Side-chain replacements in an Fv against a bacterial A/B barrel protein

The target is a bacterial stress-response A/B barrel domain-containing protein.

Target sequence: MFIHNVFFWLKEKDNEEAKQALLAGLKTLEGIESIQTVYIGTAAATRRPVIDATYDFAEILIFEDEAAHDIYQVHELHKKFVETCSHLWEKVLIYDVEA

Starting Fv, with VH and VL each numbered sequentially: VH: QVQLVQSGAEVKKPGSSVKVSCKASGGSSGDPKISWVRQAPGQGLEWMGWIYEGMGLENYAQKFQGRVIITADESSNTAYMELNSLKSEDTAVYYCAKEVYELIYDADGSRVDSSTIWGQGTMVTVSS VL: DIVLTQTPLSLPVSLGDQASISCRSSQSYLLSNGNNEVHWYLQKPGQSPKLLIYKTSIRQSGVPDRFSGSGSGTDFTLKISRVEAEDLGVYFCSQEYRGQSLTFGAGTKLELK

This is the structural model for those sequences.
Amino acid sequence: MFIHNVFFWLKEKDNEEAKQALLAGLKTLEGIESIQTVYIGTAAATRRPVIDATYDFAEILIFEDEAAHDIYQVHELHKKFVETCSHLWEKVLIYDVEA
Amino acid sequence: QVQLVQSGAEVKKPGSSVKVSCKASGGSSGDPKISWVRQAPGQGLEWMGWIYEGMGLENYAQKFQGRVIITADESSNTAYMELNSLKSEDTAVYYCAKEVYELIYDADGSRVDSSTIWGQGTMVTVSS
Amino acid sequence: DIVLTQTPLSLPVSLGDQASISCRSSQSYLLSNGNNEVHWYLQKPGQSPKLLIYKTSIRQSGVPDRFSGSGSGTDFTLKISRVEAEDLGVYFCSQEYRGQSLTFGAGTKLELK
Repeated sequence: MFIHNVFFWLKEKDNEEAKQALLAGLKTLEGIESIQTVYIGTAAATRRPVIDATYDFAEILIFEDEAAHDIYQVHELHKKFVETCSHLWEKVLIYDVEA
Repeated sequence: QVQLVQSGAEVKKPGSSVKVSCKASGGSSGDPKISWVRQAPGQGLEWMGWIYEGMGLENYAQKFQGRVIITADESSNTAYMELNSLKSEDTAVYYCAKEVYELIYDADGSRVDSSTIWGQGTMVTVSS
Repeated sequence: DIVLTQTPLSLPVSLGDQASISCRSSQSYLLSNGNNEVHWYLQKPGQSPKLLIYKTSIRQSGVPDRFSGSGSGTDFTLKISRVEAEDLGVYFCSQEYRGQSLTFGAGTKLELK
């Protein structure tokens, strides 16, 4: 199992139009059939020194294997998402996990 | 608050075409997906297709592939559905609908909420 | 292609009755946040459909708590604990597939006996 964890920091954290646009863009990735499961959310309310709760959105994608993830990375929907939405964030952090 | 306002009722002859408009106003101006759904008199709801203009994406139901053209004009916040080669069985109310996503913050934390906003419907009558 | 089978097609009730409407999908599907993309709408006479329940069990804001949705796998249910006159109309279930396509059930007419 390959788990692709993506965390986004918006340029404008108080801009509701930017939040809506990024959220709508993230939802379009669901059309990529190699994805088994998608979670889209925001930082939970938990606070401890080891918790980084500074991101605005998280997207967690579960794939059968790395080959399925590679199909996602080159998919037309993924390319379109990056083209249209990348201007919305200032930072992205990725943690890829094999389980 | 988002509202969808559709063009007025139309009466058409078989073999002709119809183009229904759907203008979004109010609320957030994100890049929403606009779907088209029709309902024949006394019948159920039938999805026709959708457009996501801001991302250059579209998809059509197989039944309507080749007969329906869905377009949008981002400068006027208006989507259009054109149905060609009309037949009497195309007599229906045509609706546009839009998904809206919201972040809800309350005492329990945050969540992503969603809703669907529908236009008022446009009656298209196809009669000889 | 997903097919939704709604039963019953007509549900006569008295005001104050409980009502239960079934929606069966041809395909089990869990993609987003562990939820099915099965939704419920009410269409009153002369009106556009209105969303009641989304993702199987989540009530839309402003929908009375007498409405509840449940289900898993391919079987989904909408329940009304005490039918009121404003609840009369046609109920549709729908299912999305990966945000790419949408299917509706044939509808259930909730009407007075």

All structures here were modeled, and the effects on binding are computed estimates that no experiment has checked.

The first variant, VH D31V + S110T, ranked better than the starting design. VH Asp31 had only grazed target Ala24, and valine made no lasting contact. In CDR-H3, Ser110 had hydrogen-bonded to target Thr42, whereas threonine packed against it. The extra methyl group may have suited that loop, though either replacement could have supplied the gain. This became the running best.

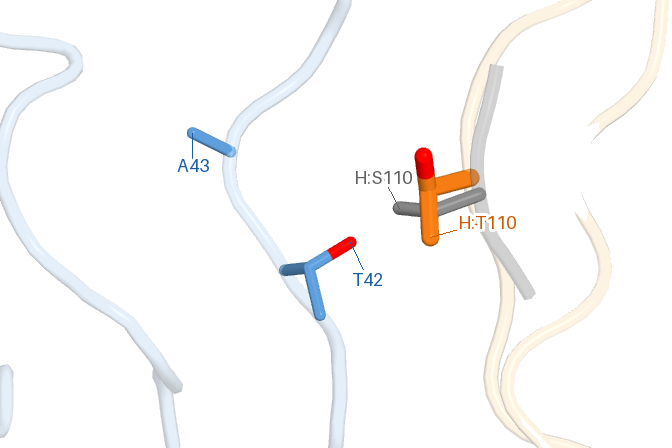
VH S110T beside target Thr42 and Ala43, with the old side chain gray, the new one orange and target residues blue. Here and below, any dashes link polar atoms that lie close in one sampled model; the discussion ignores those that don't recur across predictions.

With VH Y52S + VL G34Y, predicted binding was reduced. VH Tyr52 had lain against Ala24 and Thr28 on a target helix, and serine was too short to take its place. VL Tyr34, like the glycine before it, only skimmed the target, while VL Leu31 and Asn33 lost their backbone hydrogen bonds to target Val38. Either disturbance could explain the loss, and the pair was dropped.

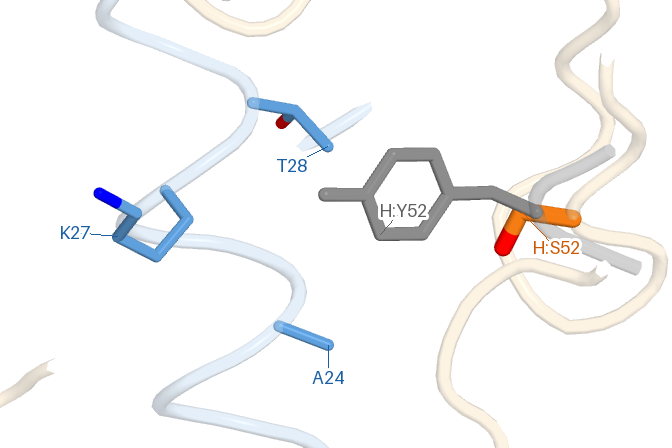
VH Y52S with target Ala24, Lys27 and Thr28.

VH M55T + VL R98Y ranked far worse, and the variant could not be placed reliably on the target. VH Met55 had nestled against target Gly25, Thr28 and Phe81. VL Arg98 had hydrogen-bonded to the backbone of target Glu30, Ile32, Glu33 and Ile35. Arginine can donate to several carbonyls at once, which tyrosine cannot, and threonine lacks methionine's reach, so two anchors were probably removed together.

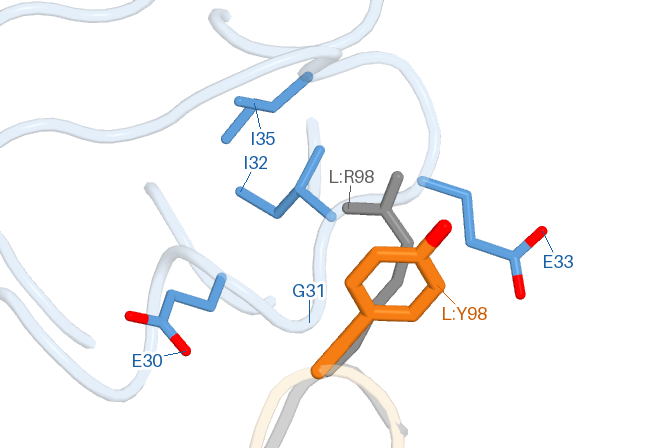
VL R98Y near target Glu30 through Glu33 and Ile35, with the variant superposed on the earlier design's pose.

The predicted effect of VH S29E + T110Y was negative. VH Tyr110 still packed on target Thr42 and made a backbone hydrogen bond to it. VH Ser29 had been marginally in touch with target Gln20, and glutamate instead brushed target Glu17. Pairing two acids may have been unfavorable, but so slight a contact did not settle the cause.

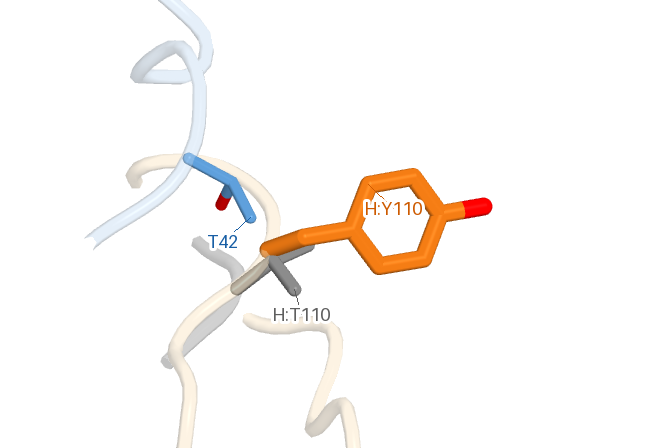
VH T110Y next to target Thr42.

VH Y101I + VL Y97N left predicted binding essentially unchanged. VH Ile101 preserved the tyrosine's backbone hydrogen bond to target Gln20 and its packing on Leu23 and Ala24, giving up Lys27. VL Asn97 lost the hydrogen bond that tyrosine had made to target Glu33. Neither aromatic ring appeared indispensable, but the running best stayed as it was.

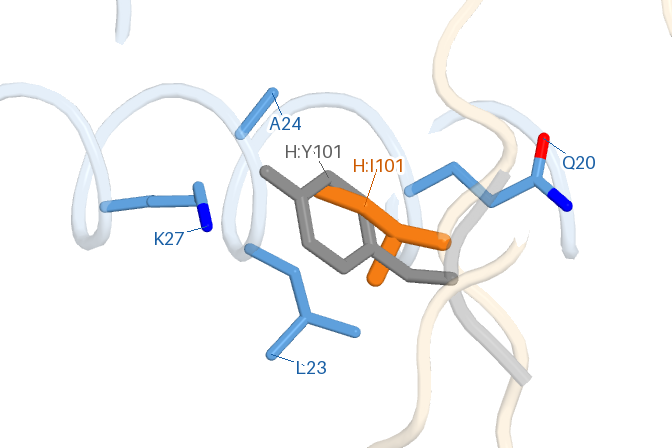
VH Y101I among target Gln20, Leu23, Ala24 and Lys27.

A large predicted loss followed VH M55A + VL R98Y, again with no trustworthy binding arrangement. Alanine offered little to replace VH Met55 against target Gly25, Thr28 and Phe81, and tyrosine was again a poor chemical match for the backbone bonds of VL Arg98. Since both variants containing R98Y also shortened VH Met55, the two positions' contributions could not be separated.

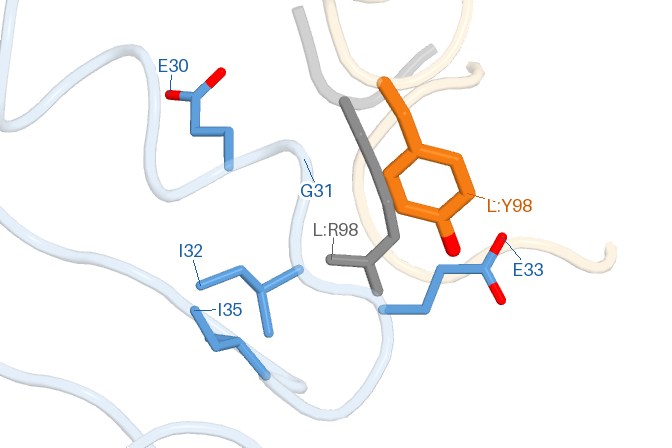
VL R98Y alongside target Glu30, Gly31, Ile32, Glu33 and Ile35.

VH Y52G + VL L31Y ranked worse. Glycine, like serine earlier, gave up the packing of VH Tyr52 on target Ala24 and Thr28. VL Leu31 had fitted against target Glu30, Thr37 and Val38, with a backbone hydrogen bond to Val38, but tyrosine retained only the Glu30 contact. Its ring may have been too bulky to let CDR-L1 sit along the target strand.

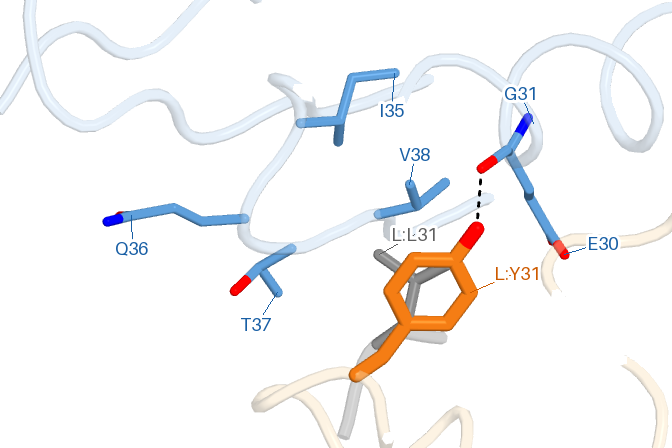
VL L31Y with target Glu30, Gly31 and Ile35 through Val38.

For VH S28T + VL G34S, the ranking hardly moved. VH Thr28 turned a glancing contact with target Glu16 into packing, while VL Ser34 lost glycine's faint contact with target Thr37 and Tyr39. Elsewhere, VH Ser29 gained a hydrogen bond to target Glu17 and VL Asn33 lost one to target Ile40. These shifts may have been minor or may have canceled out, and neither replacement was kept.

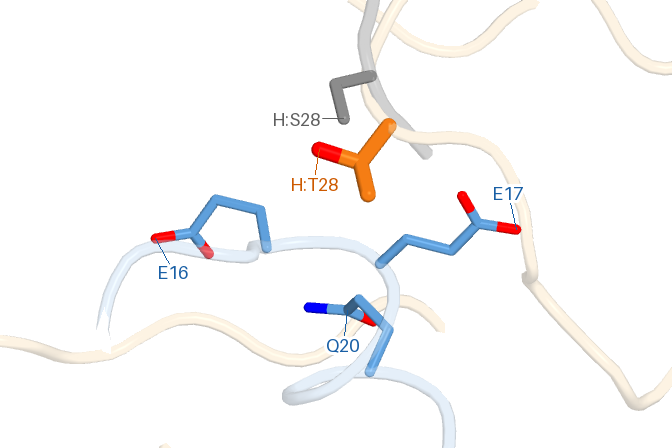
VH S28T near target Glu16, Glu17 and Gln20.

Predicted binding improved with VH Y52L + V112I. VH Val112 had packed on target Leu23, whereas isoleucine lay against Ile40, Gly41, Thr42 and Phe57, plausibly filling this largely nonpolar patch better. VH Leu52 touched target Ala24 and Thr28 only lightly, so tyrosine's closer packing was evidently not essential. Both were carried into the new running best.

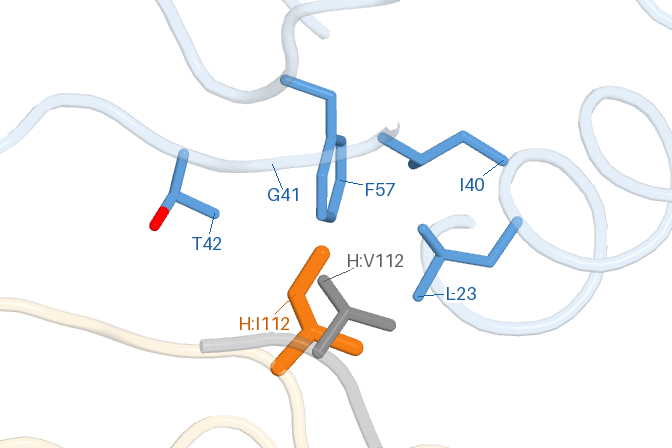
VH V112I with target Leu23, Ile40, Gly41, Thr42 and Phe57.

VH I112V + VL E37L ranked far below that design. Back at valine, VH position 112 touched target Leu23, Ile40 and Gly41 but lost Thr42 and Phe57. VL Leu37 made no stable contact, where glutamate had formed a salt bridge with target Lys27. Removing the acid also ended its closeness to target Glu30, yet any relief from repulsion was apparently outweighed by the lost bridge, the lost packing or both.

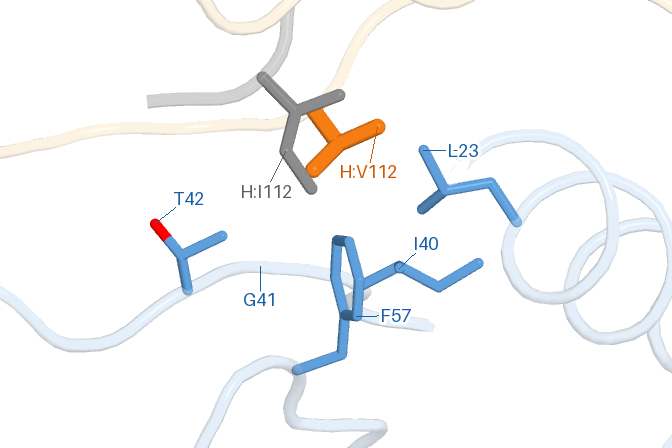
VH I112V against target Leu23, Ile40 through Thr42, and Phe57.

VH L103G + VL N33L gave a predicted loss. VH Leu103 had covered target Lys19 and Phe57, and glycine left both behind. VH Thr110 also came away from target Thr42, suggesting that CDR-H3 had loosened. VL Asn33 had no persistent contact in the running best, and leucine merely brushed target Val38, which offered little compensation.

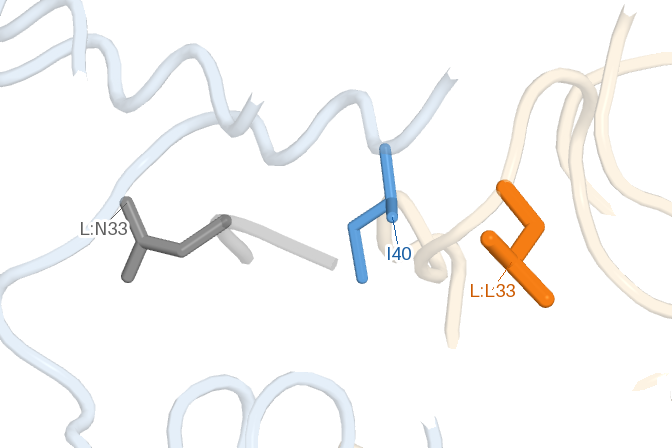
VL N33L near target Ile40, with the old binder superposed on the new pose.

VH P32G + G54T produced a predicted gain and became the running best. The direct contacts did not explain it: VH position 32 stayed clear of the target, and Thr54 grazed target Thr84 just as glycine had. VH Tyr101 did regain packing on target Ala24. Removing proline frees a backbone and replacing glycine restrains one, so a change in loop shape was one possibility.

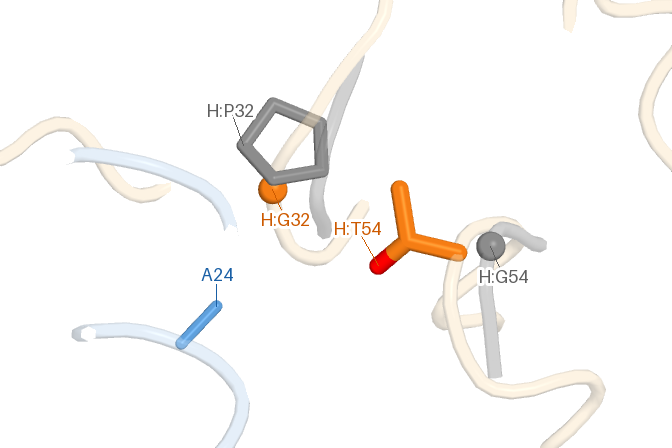
VH G54T and P32G with target Ala24.

VH K33I + G56R ranked better, and both replacements were kept. Neither original residue had held a contact with the target. VH Ile33 now packed on target Ala24 and Lys27, putting a nonpolar group where a second positive charge had been. VH Arg56 formed a salt bridge with target Glu83 and a backbone hydrogen bond to Lys80, despite sharing that lysine's charge. VH Val31 and Thr54 also settled onto target Ala21. Together these additions seemed to outweigh a few contacts lost by VH Met55 and VL Arg98.

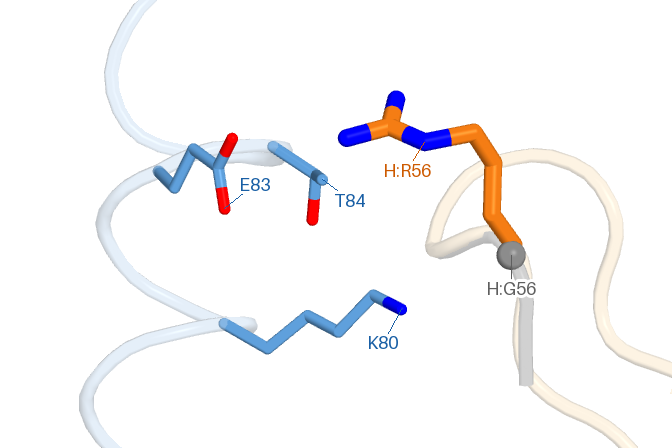
VH G56R beside target Lys80, Glu83 and Thr84.

The predicted effect was negative for VH L52D + L57V. VH Asp52 traded packing on target Ala24 for a hydrogen bond to Thr28, which may not have repaid the cost of bringing a charge into the interface. VH Val57 kept target Leu77 but fell short of Thr28 and Lys80, both of which leucine had reached. Neighboring VH Arg56 lost its bonds to target Lys80 and Glu83 as well.

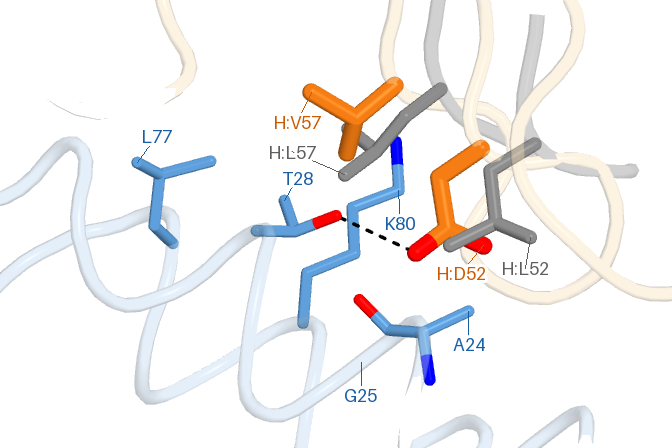
VH L57V and L52D with target Ala24, Gly25, Thr28, Leu77 and Lys80.

Predicted binding was sharply reduced by VH Y101H + VL Y97R. VH His101 kept the backbone hydrogen bond to target Gln20 and the packing on Leu23, but no longer packed on Gln20 or Ala24. Given the earlier tolerance of isoleucine, this spot may prefer a more hydrophobic side chain. VL Arg97 turned the hydrogen bond with target Glu33 into a salt bridge, while target Lys27 switched partners from VL Glu37 to VH Glu99. The new charge pairs did not rescue the variant.

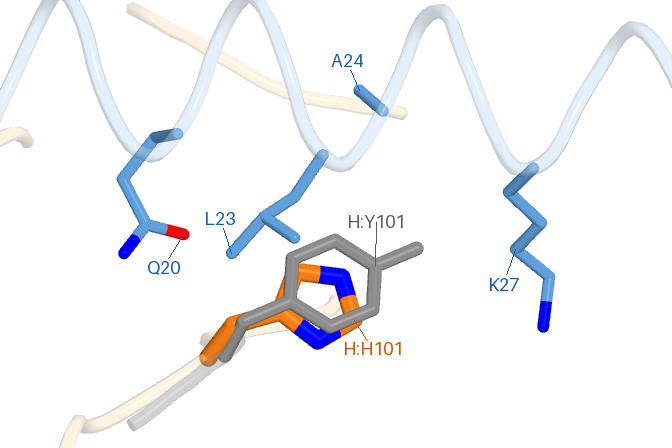
VH Y101H among target Gln20, Leu23, Ala24 and Lys27.

The best design overall therefore carried VH D31V + P32G + K33I + Y52L + G54T + G56R + S110T + V112I, with VL unchanged. It ranked far better than the start, and its interface was modeled with confidence.

Final Fv: VH: QVQLVQSGAEVKKPGSSVKVSCKASGGSSGVGIISWVRQAPGQGLEWMGWILETMRLENYAQKFQGRVIITADESSNTAYMELNSLKSEDTAVYYCAKEVYELIYDADGTRIDSSTIWGQGTMVTVSS VL: DIVLTQTPLSLPVSLGDQASISCRSSQSYLLSNGNNEVHWYLQKPGQSPKLLIYKTSIRQSGVPDRFSGSGSGTDFTLKISRVEAEDLGVYFCSQEYRGQSLTFGAGTKLELK

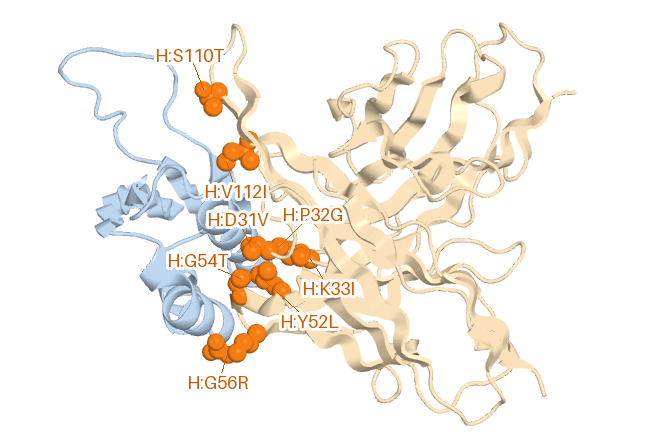
The whole final complex, with the target pale blue, the binder pale orange and side chains that differ from the start shown as orange spheres.

Although paired replacements left individual credit uncertain, the predictions favored broad nonpolar coverage of the target helix from Gln20 to Thr28, using VH Val31, Ile33, Leu52 and Tyr101, with isoleucine tolerated at 101. They favored long hydrophobic side chains, VH Met55 and Leu57, toward target Leu77 and Phe81, and VH Leu103 and Ile112 over target Phe57, with VH Thr110 against Thr42. VL Leu31 suited the strand at target Val38.

The favored charges had specific partners: VL Arg98 at the target backbone from Glu30 to Ile35, VL Glu37 and Glu96 at target Lys27, and VH Arg56 at target Glu83. The predictions argued against tiny or acidic residues at VH 52, shortening VH 55, 57, 103 or 112, histidine at VH 101, and tyrosine at VL 31 or 98. Variants that gained a hydrogen bond or salt bridge while giving up hydrophobic packing generally ranked worse.